User: The target is a DUF4242 domain-containing protein from Actinophytocola sp., possibly one domain of it: MREAARYVSVGQVIRSYLVECYWPGVTTAAYAETVDRVAATALPADGGVRFLGSLLVPVDEVVFYRFSGQSRTDVERACTAAELPFQRVLEYVTTAPTPHPA

The starting binder is a nanobody: QVQLQESGGGLVQAGGSLRLSCAASAAISDFLVYGWYRQAPGKERAAAAAASGGGYTSAADSVKGRFTISRDNAKNTVYLQMNSLKPEDTAVYYCAAALRSNPARDYWGQGTQVTVSS

Backbone model:
């Protein structure tokens, strides 16, 4: 299955992205500060990039920042504006469980 | 559900100042992000200024140095201080926010009109 999960806005396709950041020596304080900067700087807007939160994986010393947007390029631009270095930007898909009638 | 209500819009002469307020039904620290967006006639809605729940702030290049976002945690209120206003700042201004607990959901106010006359 290769269909991307999407959230439709007016006349646009919204896709989901993970921004992978390898971060040796990451601390909780540095991580929290970076999350605040990304949240305030990666400005969403109608059809733009939206920061959805992040995941720190302490064992791997990697942070994944979750975004939605119309394109990978838009997400990369938002990361650059937030001074967020990254290794790669990956589109991902999710599926929601279908409600099961009782 | 979060309710947001703007106030403080109005008519002001170019070069003047105006402060918008946005009363929230939730603590500002519970927001992942909050901010002010504006929509001028015939244009798409665009961000003017934003802040994280932790207090980091940003502003669009077109208003940087003139607009300042701030908050009062005790009153659950967000502000936009607008200085050195220009006719091109004329727009409907919206307060918007997303909660840390559900960052995919936007909450929006009804908007307040700001008109800057020459």
């Amino acid at each position: 299955m290769r269909e991307a999960a999407r959230y439709v806005s007016v006349g646009q396709v919204i896709r989901s992205y993970l921004v992978e950041c390898y971060w040796p020596g990451v601390t909780t304080a540095a991580y929290a500060e970076t999350v605040d900067r990304v949240a305030a700087t990666a400005l969403p807007a109608d059809g733009g990039v939206r920061f959805l939160g992040s995941l720190l994986v302490p064992v791997d010393e990697v942070v994944f920042y979750r975004f939605s947007g119309q394109s990978r390029t838009d997400v990369e631009r938002a990361c650059t504006a937030a001074e967020l270095p990254f290794q790669r930007v990956l589109e991902y898909v999710t599926t929601a469980p279908t409600p099961h009638p009782a | 559900q979060v309710q947001l209500q703007e106030s403080g819009g109005g008519l002001v002469q170019a070069g003047g100042s105006l402060r918008l307020s946005c009363a929230a039904s939730a603590a500002i620290s519970d927001f992942l992000v909050y901010g002010w967006y504006r929509q001028a006639p015939g244009k798409e809605r665009a961000a003017a200024a934003a802040a994280s729940g932790g207090g980091y702030t940003s502003a669009a290049d077109s208003v940087k140095g003139r607009f300042t976002i701030s908050r009062d945690n005790a009153k659950n209120t967000v502000y936009l201080q607008m200085n050195s206003l220009k006719p091109e700042d004329t727009a409907v201004y919206y307060c918007a926010a997303a909660l840390r607990s559900n960052p995919a959901r936007d909450y929006w106010g009804q908007g307040t009109q700001v008109t800057v006359s020459s």

Where do they meet?

Model: The binder's CDR1 and CDR2 loops rest on a target helix around Asp36, Ala39 and Ala40, while CDR3 meets the target strand carrying Arg50, Phe51 and Leu52. Numbering is sequential along each chain, with no antibody scheme. However plausible, all structures and binding effects here are computed, not measured. Each variant is made from, and compared with, the best design so far, called the incumbent.

User: What do the binder substitutions Ser52→His, Thr57→Leu and Asp106→Trp do?

Model: Ser52 rests against target Asp36, Thr57 grazes target Ala40, and Asp106 forms a salt bridge with target Arg50. The combination is predicted to be severely damaging. No reliable pose emerges, perhaps because all three side chains grow.

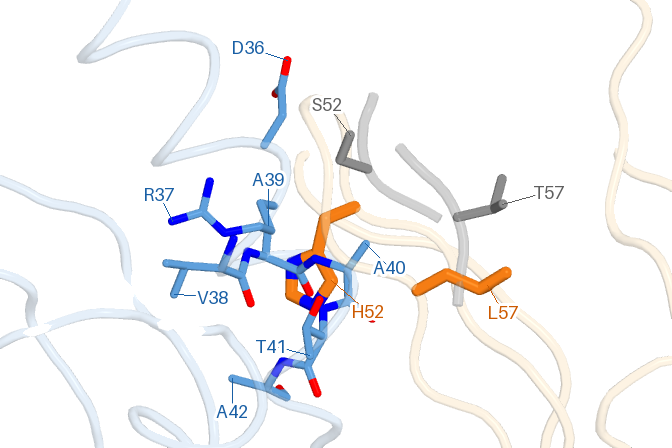
Ser52→His and Thr57→Leu are overlaid on the earlier pose near target Asp36 and Ala40, with old side chains gray, new ones orange and target residues blue. Only one of the repeated predictions is pictured each time, with dashes for its possible hydrogen bonds; the discussion ignores those that don't recur across predictions.

User: What about Ser52→Thr with Ala104→Ser?

Model: Ser52 touches target Asp36, and Ala104 brushes target Leu52. This variant is expected to be a much weaker binder. Its placement is uncertain; threonine's extra methyl may crowd the helix, though neither substitution is isolated.

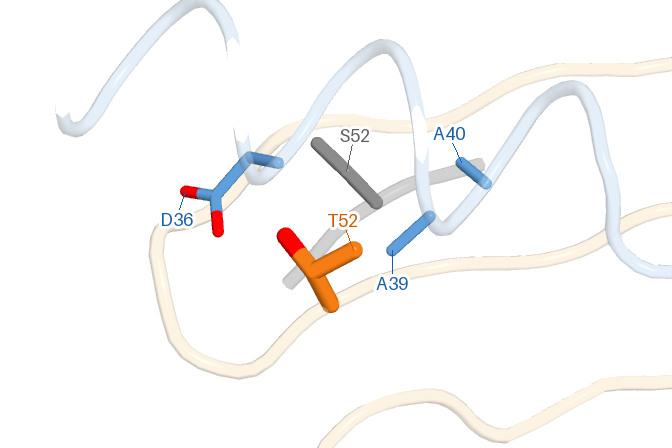
Ser52→Thr is shown beside target Asp36, Ala39 and Ala40.

User: And Ala51→Arg, Thr57→Arg and Asp106→Tyr?

Model: Ala51 and Thr57 scarcely reach target Ala40, while Asp106 pairs with target Arg50. The set is predicted to be highly damaging. It has no dependable pose, possibly because two long, charged arginines suit this alanine-rich surface poorly.

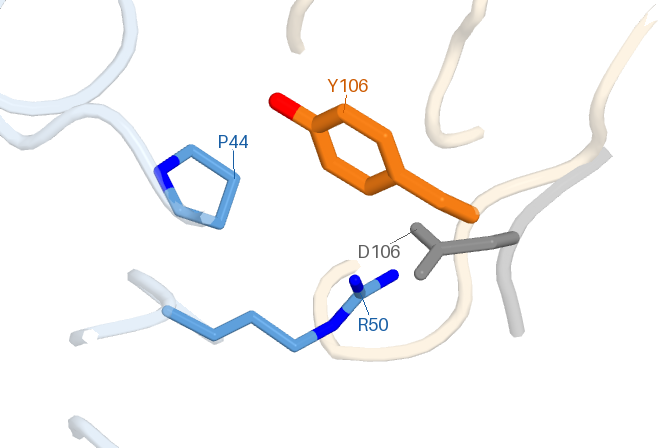
Asp106→Tyr is overlaid on the earlier pose near target Pro44 and Arg50.

User: How do Ser52→Pro and Gly54→Ile fare?

Model: Both original residues meet target Asp36, Gly54 only faintly. A far weaker binder is expected. No convincing complex forms, and both replacements restrict the backbone, which could distort CDR2.

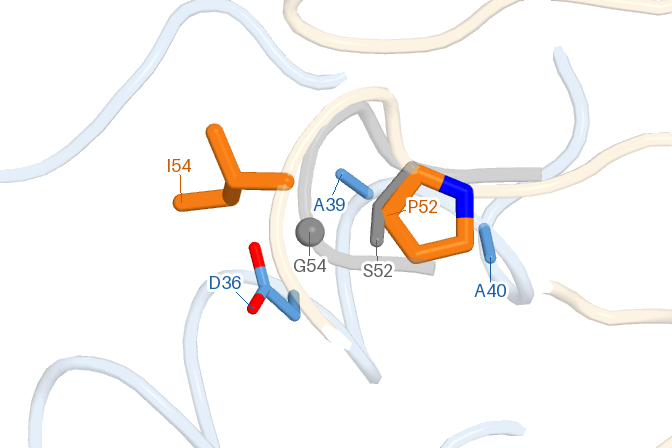
Ser52→Pro and Gly54→Ile are overlaid on the earlier pose near target Asp36.

User: What happens with Ala104→Ser and Arg105→Tyr?

Model: Ala104 and Arg105 lightly touch target Leu52 and Arg50, respectively. The pair is predicted to be advantageous, and this variant becomes the incumbent. In a shifted pose, Ser104 lies against target Leu52, their backbones hydrogen-bonded, while Tyr105 leans on and hydrogen-bonds to target His100. Binder Ser52 also gains a hydrogen bond to target Asp36. Better seating of CDR3 probably helps. Since Ser104 fits here, Thr52 looks the likelier culprit in their earlier pairing.

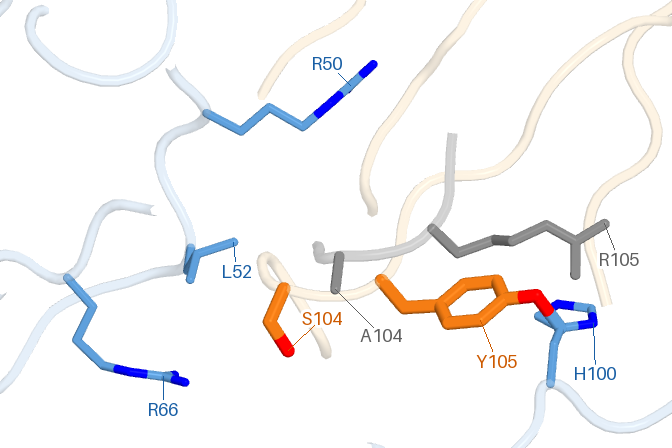
Ala104→Ser and Arg105→Tyr appear with target Arg50, Leu52 and His100.

User: What of Ser52→Arg and Ser58→Leu?

Model: Ser52 hydrogen-bonds to target Asp36; Ser58 bonds to the backbone of target Ala40 and touches target Thr41. Replacing them is predicted to be severely damaging. No trustworthy pose remains, suggesting that bulky side chains cannot stand in for small hydroxyl-bearing ones so near the helix.

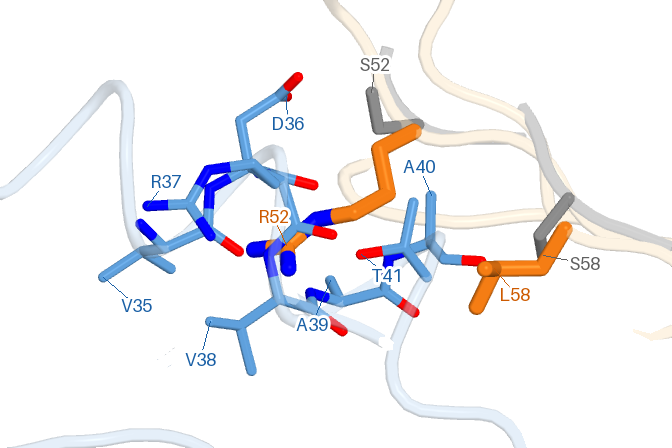
Ser52→Arg and Ser58→Leu are overlaid on the earlier pose along target Asp36 to Thr41.

User: And Gly55→Tyr with Asp106→Leu?

Model: Gly55 grazes target Asp36, and Asp106 holds the salt bridge to target Arg50. The variant is expected to be a stronger binder and takes over as incumbent. Leu106 lies against that arginine, whereas Tyr55 only brushes target Glu33. Binder Ser52 gains a hydrogen bond to the backbone of target Asp36, and the Ser104 backbone gains one to target Arg50, although the Gly54 backbone loses its bond to Asp36. Leucine may suit the arginine's hydrocarbon stem, but its share is not isolated.

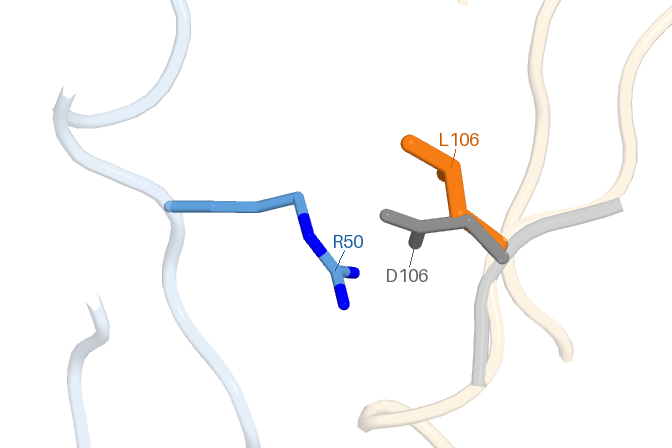
Asp106→Leu is shown beside target Arg50.

User: What do Tyr56→Met and Pro103→Ala do?

Model: Tyr56 spans target Glu33, Asp36 and Arg37, hydrogen-bonding to Glu33, and Pro103 sits on target Gly53. These substitutions are predicted to be very damaging. The binder cannot be placed reliably, perhaps because it loses both an aromatic contact and a rigid point in CDR3.

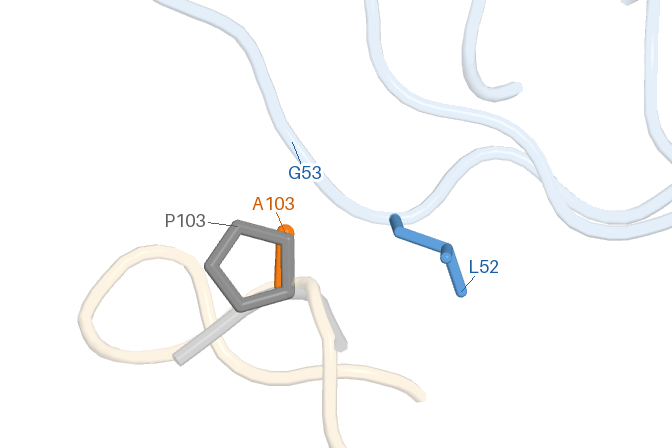
Pro103→Ala is overlaid on the earlier pose near target Leu52 and Gly53.

User: How about Leu32→Ile, Gly54→Ser and Tyr55→Gly?

Model: Leu32 contacts target Val35, Ala39 and Phe51, Gly54 has no lasting partner, and Tyr55 skims target Glu33. Together the substitutions are predicted to be advantageous, and all three enter the incumbent. Ile32 covers target Val35, Asp36 and Ala39, and Ser54 hydrogen-bonds to Asp36 as binder Ser52 loses its bonds there. Binder Pro103 picks up target Phe51. A better fit around the aspartate may explain the gain, and Tyr55 appears dispensable.

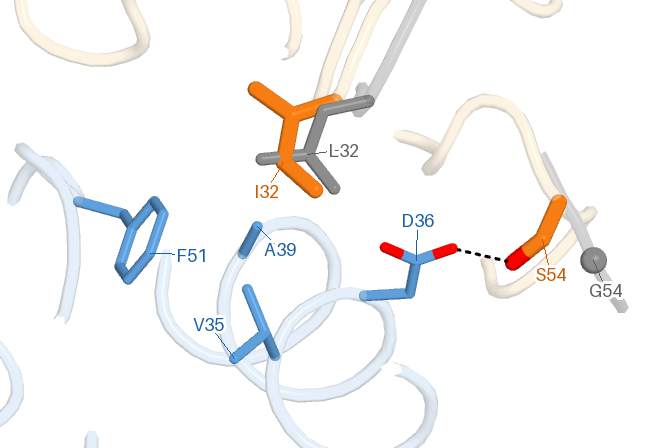
Leu32→Ile and Gly54→Ser appear with target Val35, Asp36, Ala39 and Phe51.

User: What follows from Ser54→Gly and Tyr105→Arg?

Model: Ser54 bonds to target Asp36, and Tyr105 rests on target His100. The result is expected to be a much weaker binder. Gly54 hardly reaches the aspartate, and Arg105 finds no steady partner. The pose moves, separating binder Tyr56 from target Glu33 and breaking the backbone bond between binder Ser104 and target Leu52. The replaced residues may therefore help hold their neighbors in place.

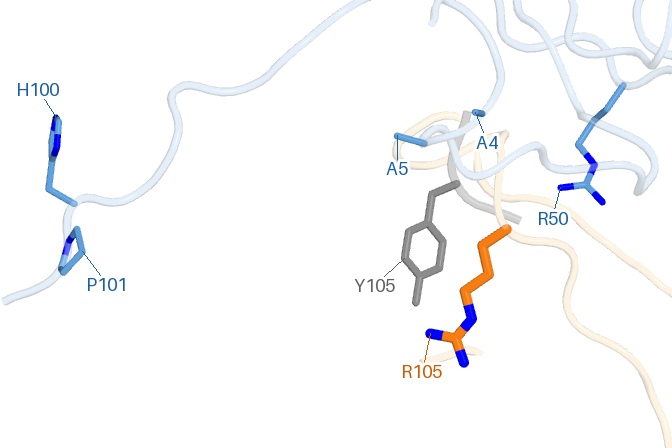
Tyr105→Arg is shown near target Arg50, His100 and Pro101.

User: And Tyr56→Leu, Ser58→Arg and Pro103→Gly?

Model: Tyr56 and Ser58 hydrogen-bond to the target helix, while Pro103 covers target Phe51 and Gly53. This trio is predicted to be highly damaging. No clear pose results; lost hydroxyls and a looser CDR3 are plausible causes.

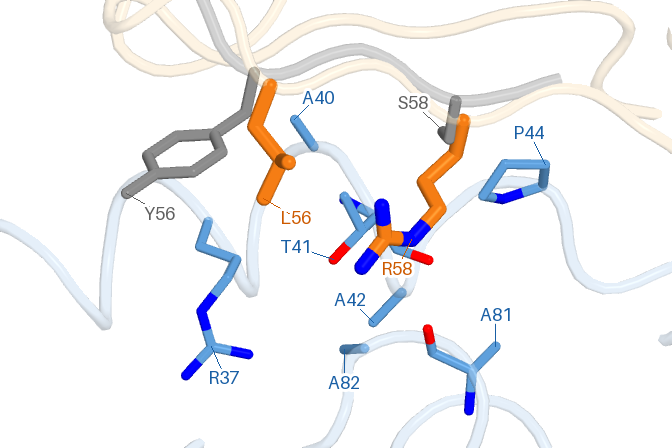
Tyr56→Leu and Ser58→Arg are overlaid on the earlier pose near target Arg37, Ala40 and Thr41.

User: What about Ser104→Met with Leu106→Glu?

Model: The Ser104 backbone bonds to target Arg50 and Leu52, and Leu106 leans on that arginine. The variant is expected to be a weaker binder. Met104 touches target Leu52, Arg66 and Thr98 but loses the backbone bond to Leu52, while Glu106 keeps the Arg50 contact and adds a salt bridge. Backbone pairing may matter more here than extra reach or complementary charge.

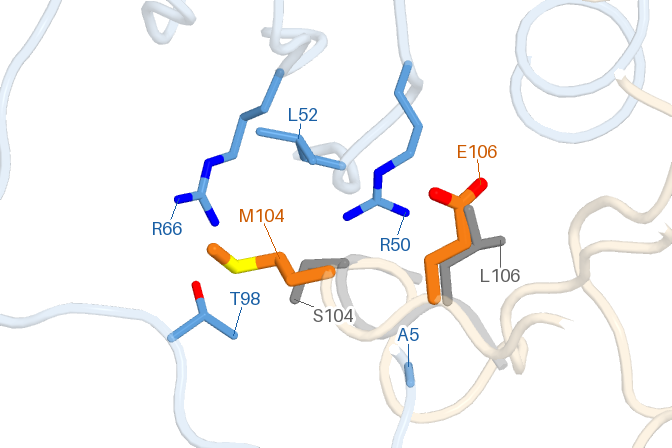
Ser104→Met and Leu106→Glu appear with target Arg50, Leu52, Arg66 and Thr98.

User: How do Ala50→Met and Asn102→Ser fare?

Model: Binder Ala50 touches target Leu43, and Asn102 has no persistent contact. The pair is predicted to be severely damaging. Met50 still touches that leucine and Ser102 remains unpartnered, so the contacts do not explain the result.

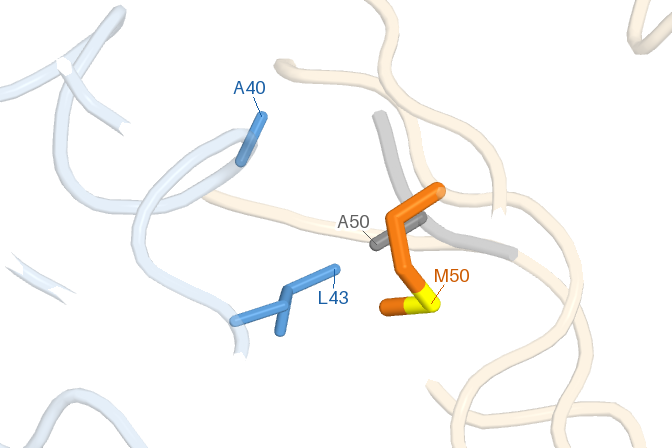
Ala50→Met is shown beside target Ala40 and Leu43.

User: What of Tyr56→Gln, Ser58→Ile and Pro103→Met?

Model: Tyr56 bonds to target Glu33, Ser58 to the backbone of target Ala40, and Pro103 lies on the target strand. A far weaker binder is expected. Its position is unresolved, possibly because glutamine lacks tyrosine's broad ring, isoleucine lacks a hydroxyl and methionine lacks proline's rigidity.

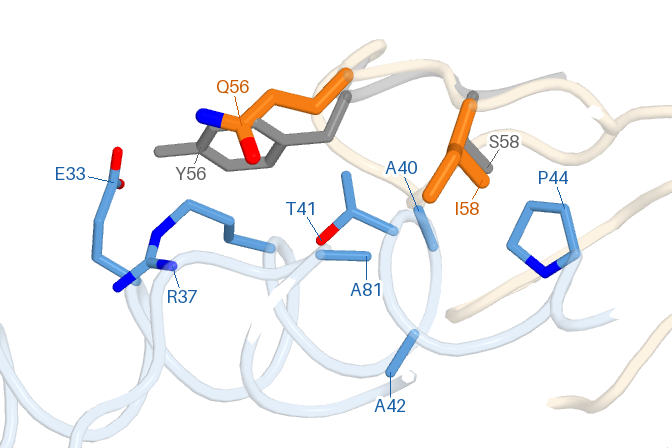
Tyr56→Gln and Ser58→Ile are overlaid on the earlier pose near target Glu33, Arg37 and Ala40.

User: And Ser54→Gly, Ser58→Thr and Tyr105→Leu?

Model: The serines bond to target Asp36 and Ala40, and Tyr105 meets target His100. The combination is predicted to be very damaging. In a shifted pose, Gly54 bonds to the aspartate through its backbone, Thr58 touches target Ala40 and Thr41 without a hydrogen bond, and Leu105 merely grazes target Arg50. Binder Tyr37 gains target Leu43, but Ile32 leaves target Asp36 and Tyr56 leaves target Glu33. These losses probably outweigh the new contacts.

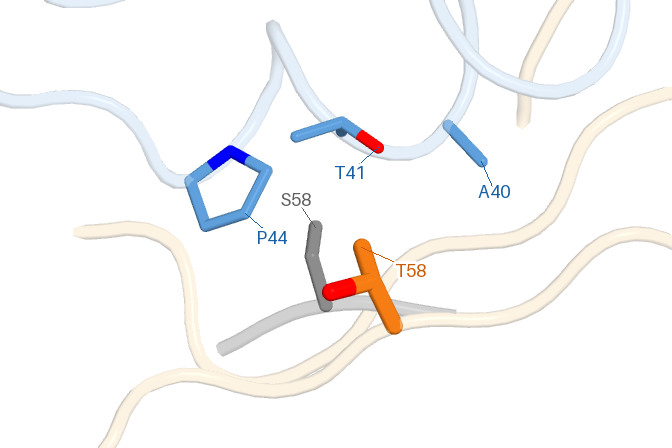
Ser58→Thr is shown with target Ala40, Thr41 and Pro44.

User: What do Ile32→Met, Val33→Trp and Tyr105→Thr do?

Model: Ile32 and Val33 converge on target Ala39, while Tyr105 contacts target His100. This variant is expected to be a much weaker binder. No credible pose appears; tryptophan may overfill the space beside the helix, and threonine may fall short of the histidine.

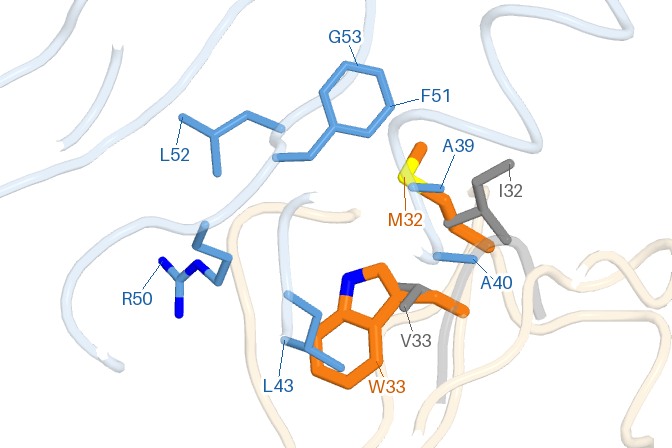
Ile32→Met and Val33→Trp appear near target Ala39, Leu43 and Phe51.

User: How about Asp30→Glu, Ser52→Thr and Tyr105→Lys?

Model: Asp30 has no stable partner, Ser52 touches target Asp36, and Tyr105 touches target His100. The set is predicted to be highly damaging. Neither Glu30 nor Lys105 engages steadily, and Thr52 moves onto target Ala39 and Ala40. As the pose shifts, binder Val33 loses target Ala39 and Tyr56 loses target Glu33. Both the added methyl and the missing ring could contribute.

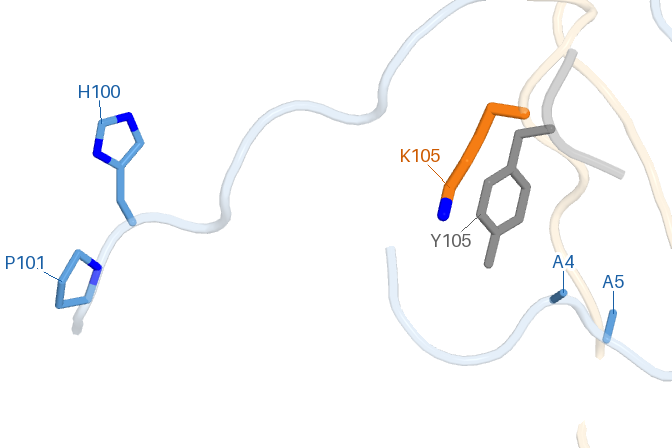
Tyr105→Lys is shown near target His100 and Pro101.

User: What happens with Ser54→Arg, Pro103→Asp and Leu106→Ile?

Model: Ser54 bonds to target Asp36, Pro103 covers target Phe51 and Gly53, and Leu106 meets target Arg50. A far weaker binder is expected, and no pose is reliable. Placing a charge against the phenylalanine may be costly, and arginine may be too long to replace serine.

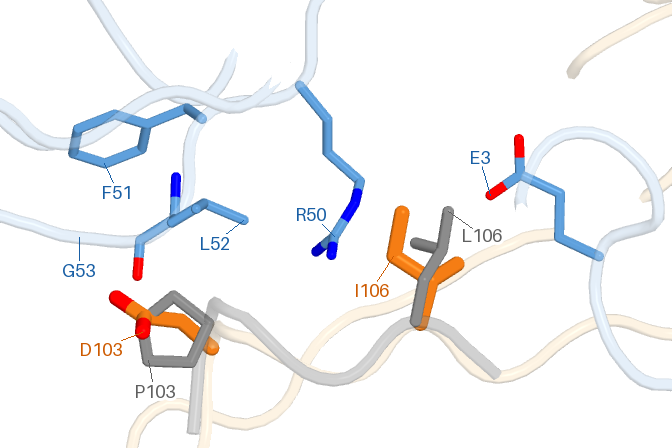
Pro103→Asp and Leu106→Ile are overlaid on the earlier pose along target Arg50 to Gly53.

User: And Ala50→Lys with Tyr56→Trp?

Model: Ala50 contacts target Leu43, and Tyr56 spans target Glu33, Asp36 and Arg37. The substitutions are predicted to be severely damaging. The binder shifts, with Lys50 bonding to the backbone of target Ala40 and forming a salt bridge with target Asp46, while Trp56 settles on target Arg37, Ala40 and Thr41. Binder Tyr37 gains target Ala45 and Asp46, Val33 trades target Ala39 for Ala40, and Ser58 loses its hold on the helix. The new contacts seem to come at the cost of a better alignment.

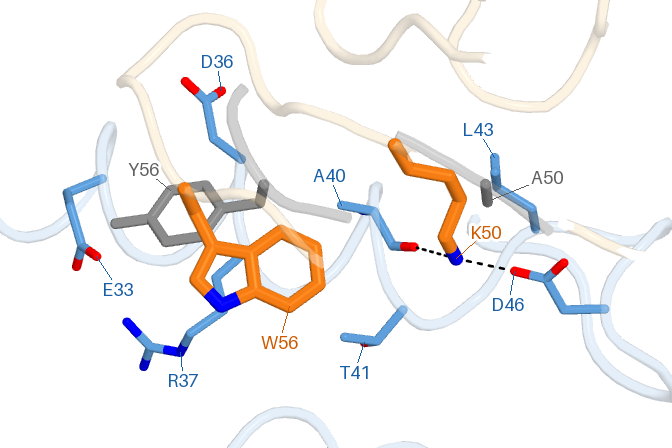
Ala50→Lys and Tyr56→Trp appear with target Glu33, Arg37, Ala40 and Asp46.

User: Which design is best overall?

Model: It is the incumbent carrying Leu32→Ile, Gly54→Ser, Ala104→Ser, Arg105→Tyr and Asp106→Leu: QVQLQESGGGLVQAGGSLRLSCAASAAISDFIVYGWYRQAPGKERAAAAAASGSGYTSAADSVKGRFTISRDNAKNTVYLQMNSLKPEDTAVYYCAAALRSNPSYLYWGQGTQVTVSS

It is expected to be a much stronger binder than the starting design, and its interface is modelled with confidence.

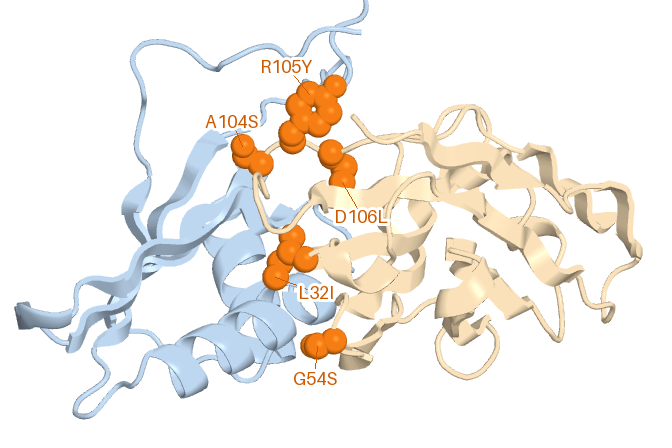
The whole final complex has the target in pale blue and the binder in pale orange, with side chains that differ from the start as orange spheres.

User: What does this target want from a binder?

Model: Along the target helix, the predictions favor modest hydrophobic side chains: Ile32 and Val33 over target Ala39, and Ala50 by target Leu43. They favor small polar residues too, with Ser52 and Ser54 at target Asp36, which also forms a salt bridge with binder Arg100, and Ser58 at the backbone of target Ala40. Tyr56 supplies a ring across the helix and a hydrogen bond to target Glu33.

In CDR3, they favor rigid Pro103 on the target strand, small Ser104 pairing backbones with target Leu52, aromatic Tyr105 on target His100, and nonpolar Leu106 against target Arg50, where a salt bridge appears unnecessary.

They disfavor variants that enlarge binder positions 50, 52 or 58, or replace Tyr56, Pro103 or Tyr105. Because the substitutions always come in groups, each single-position preference remains an inference.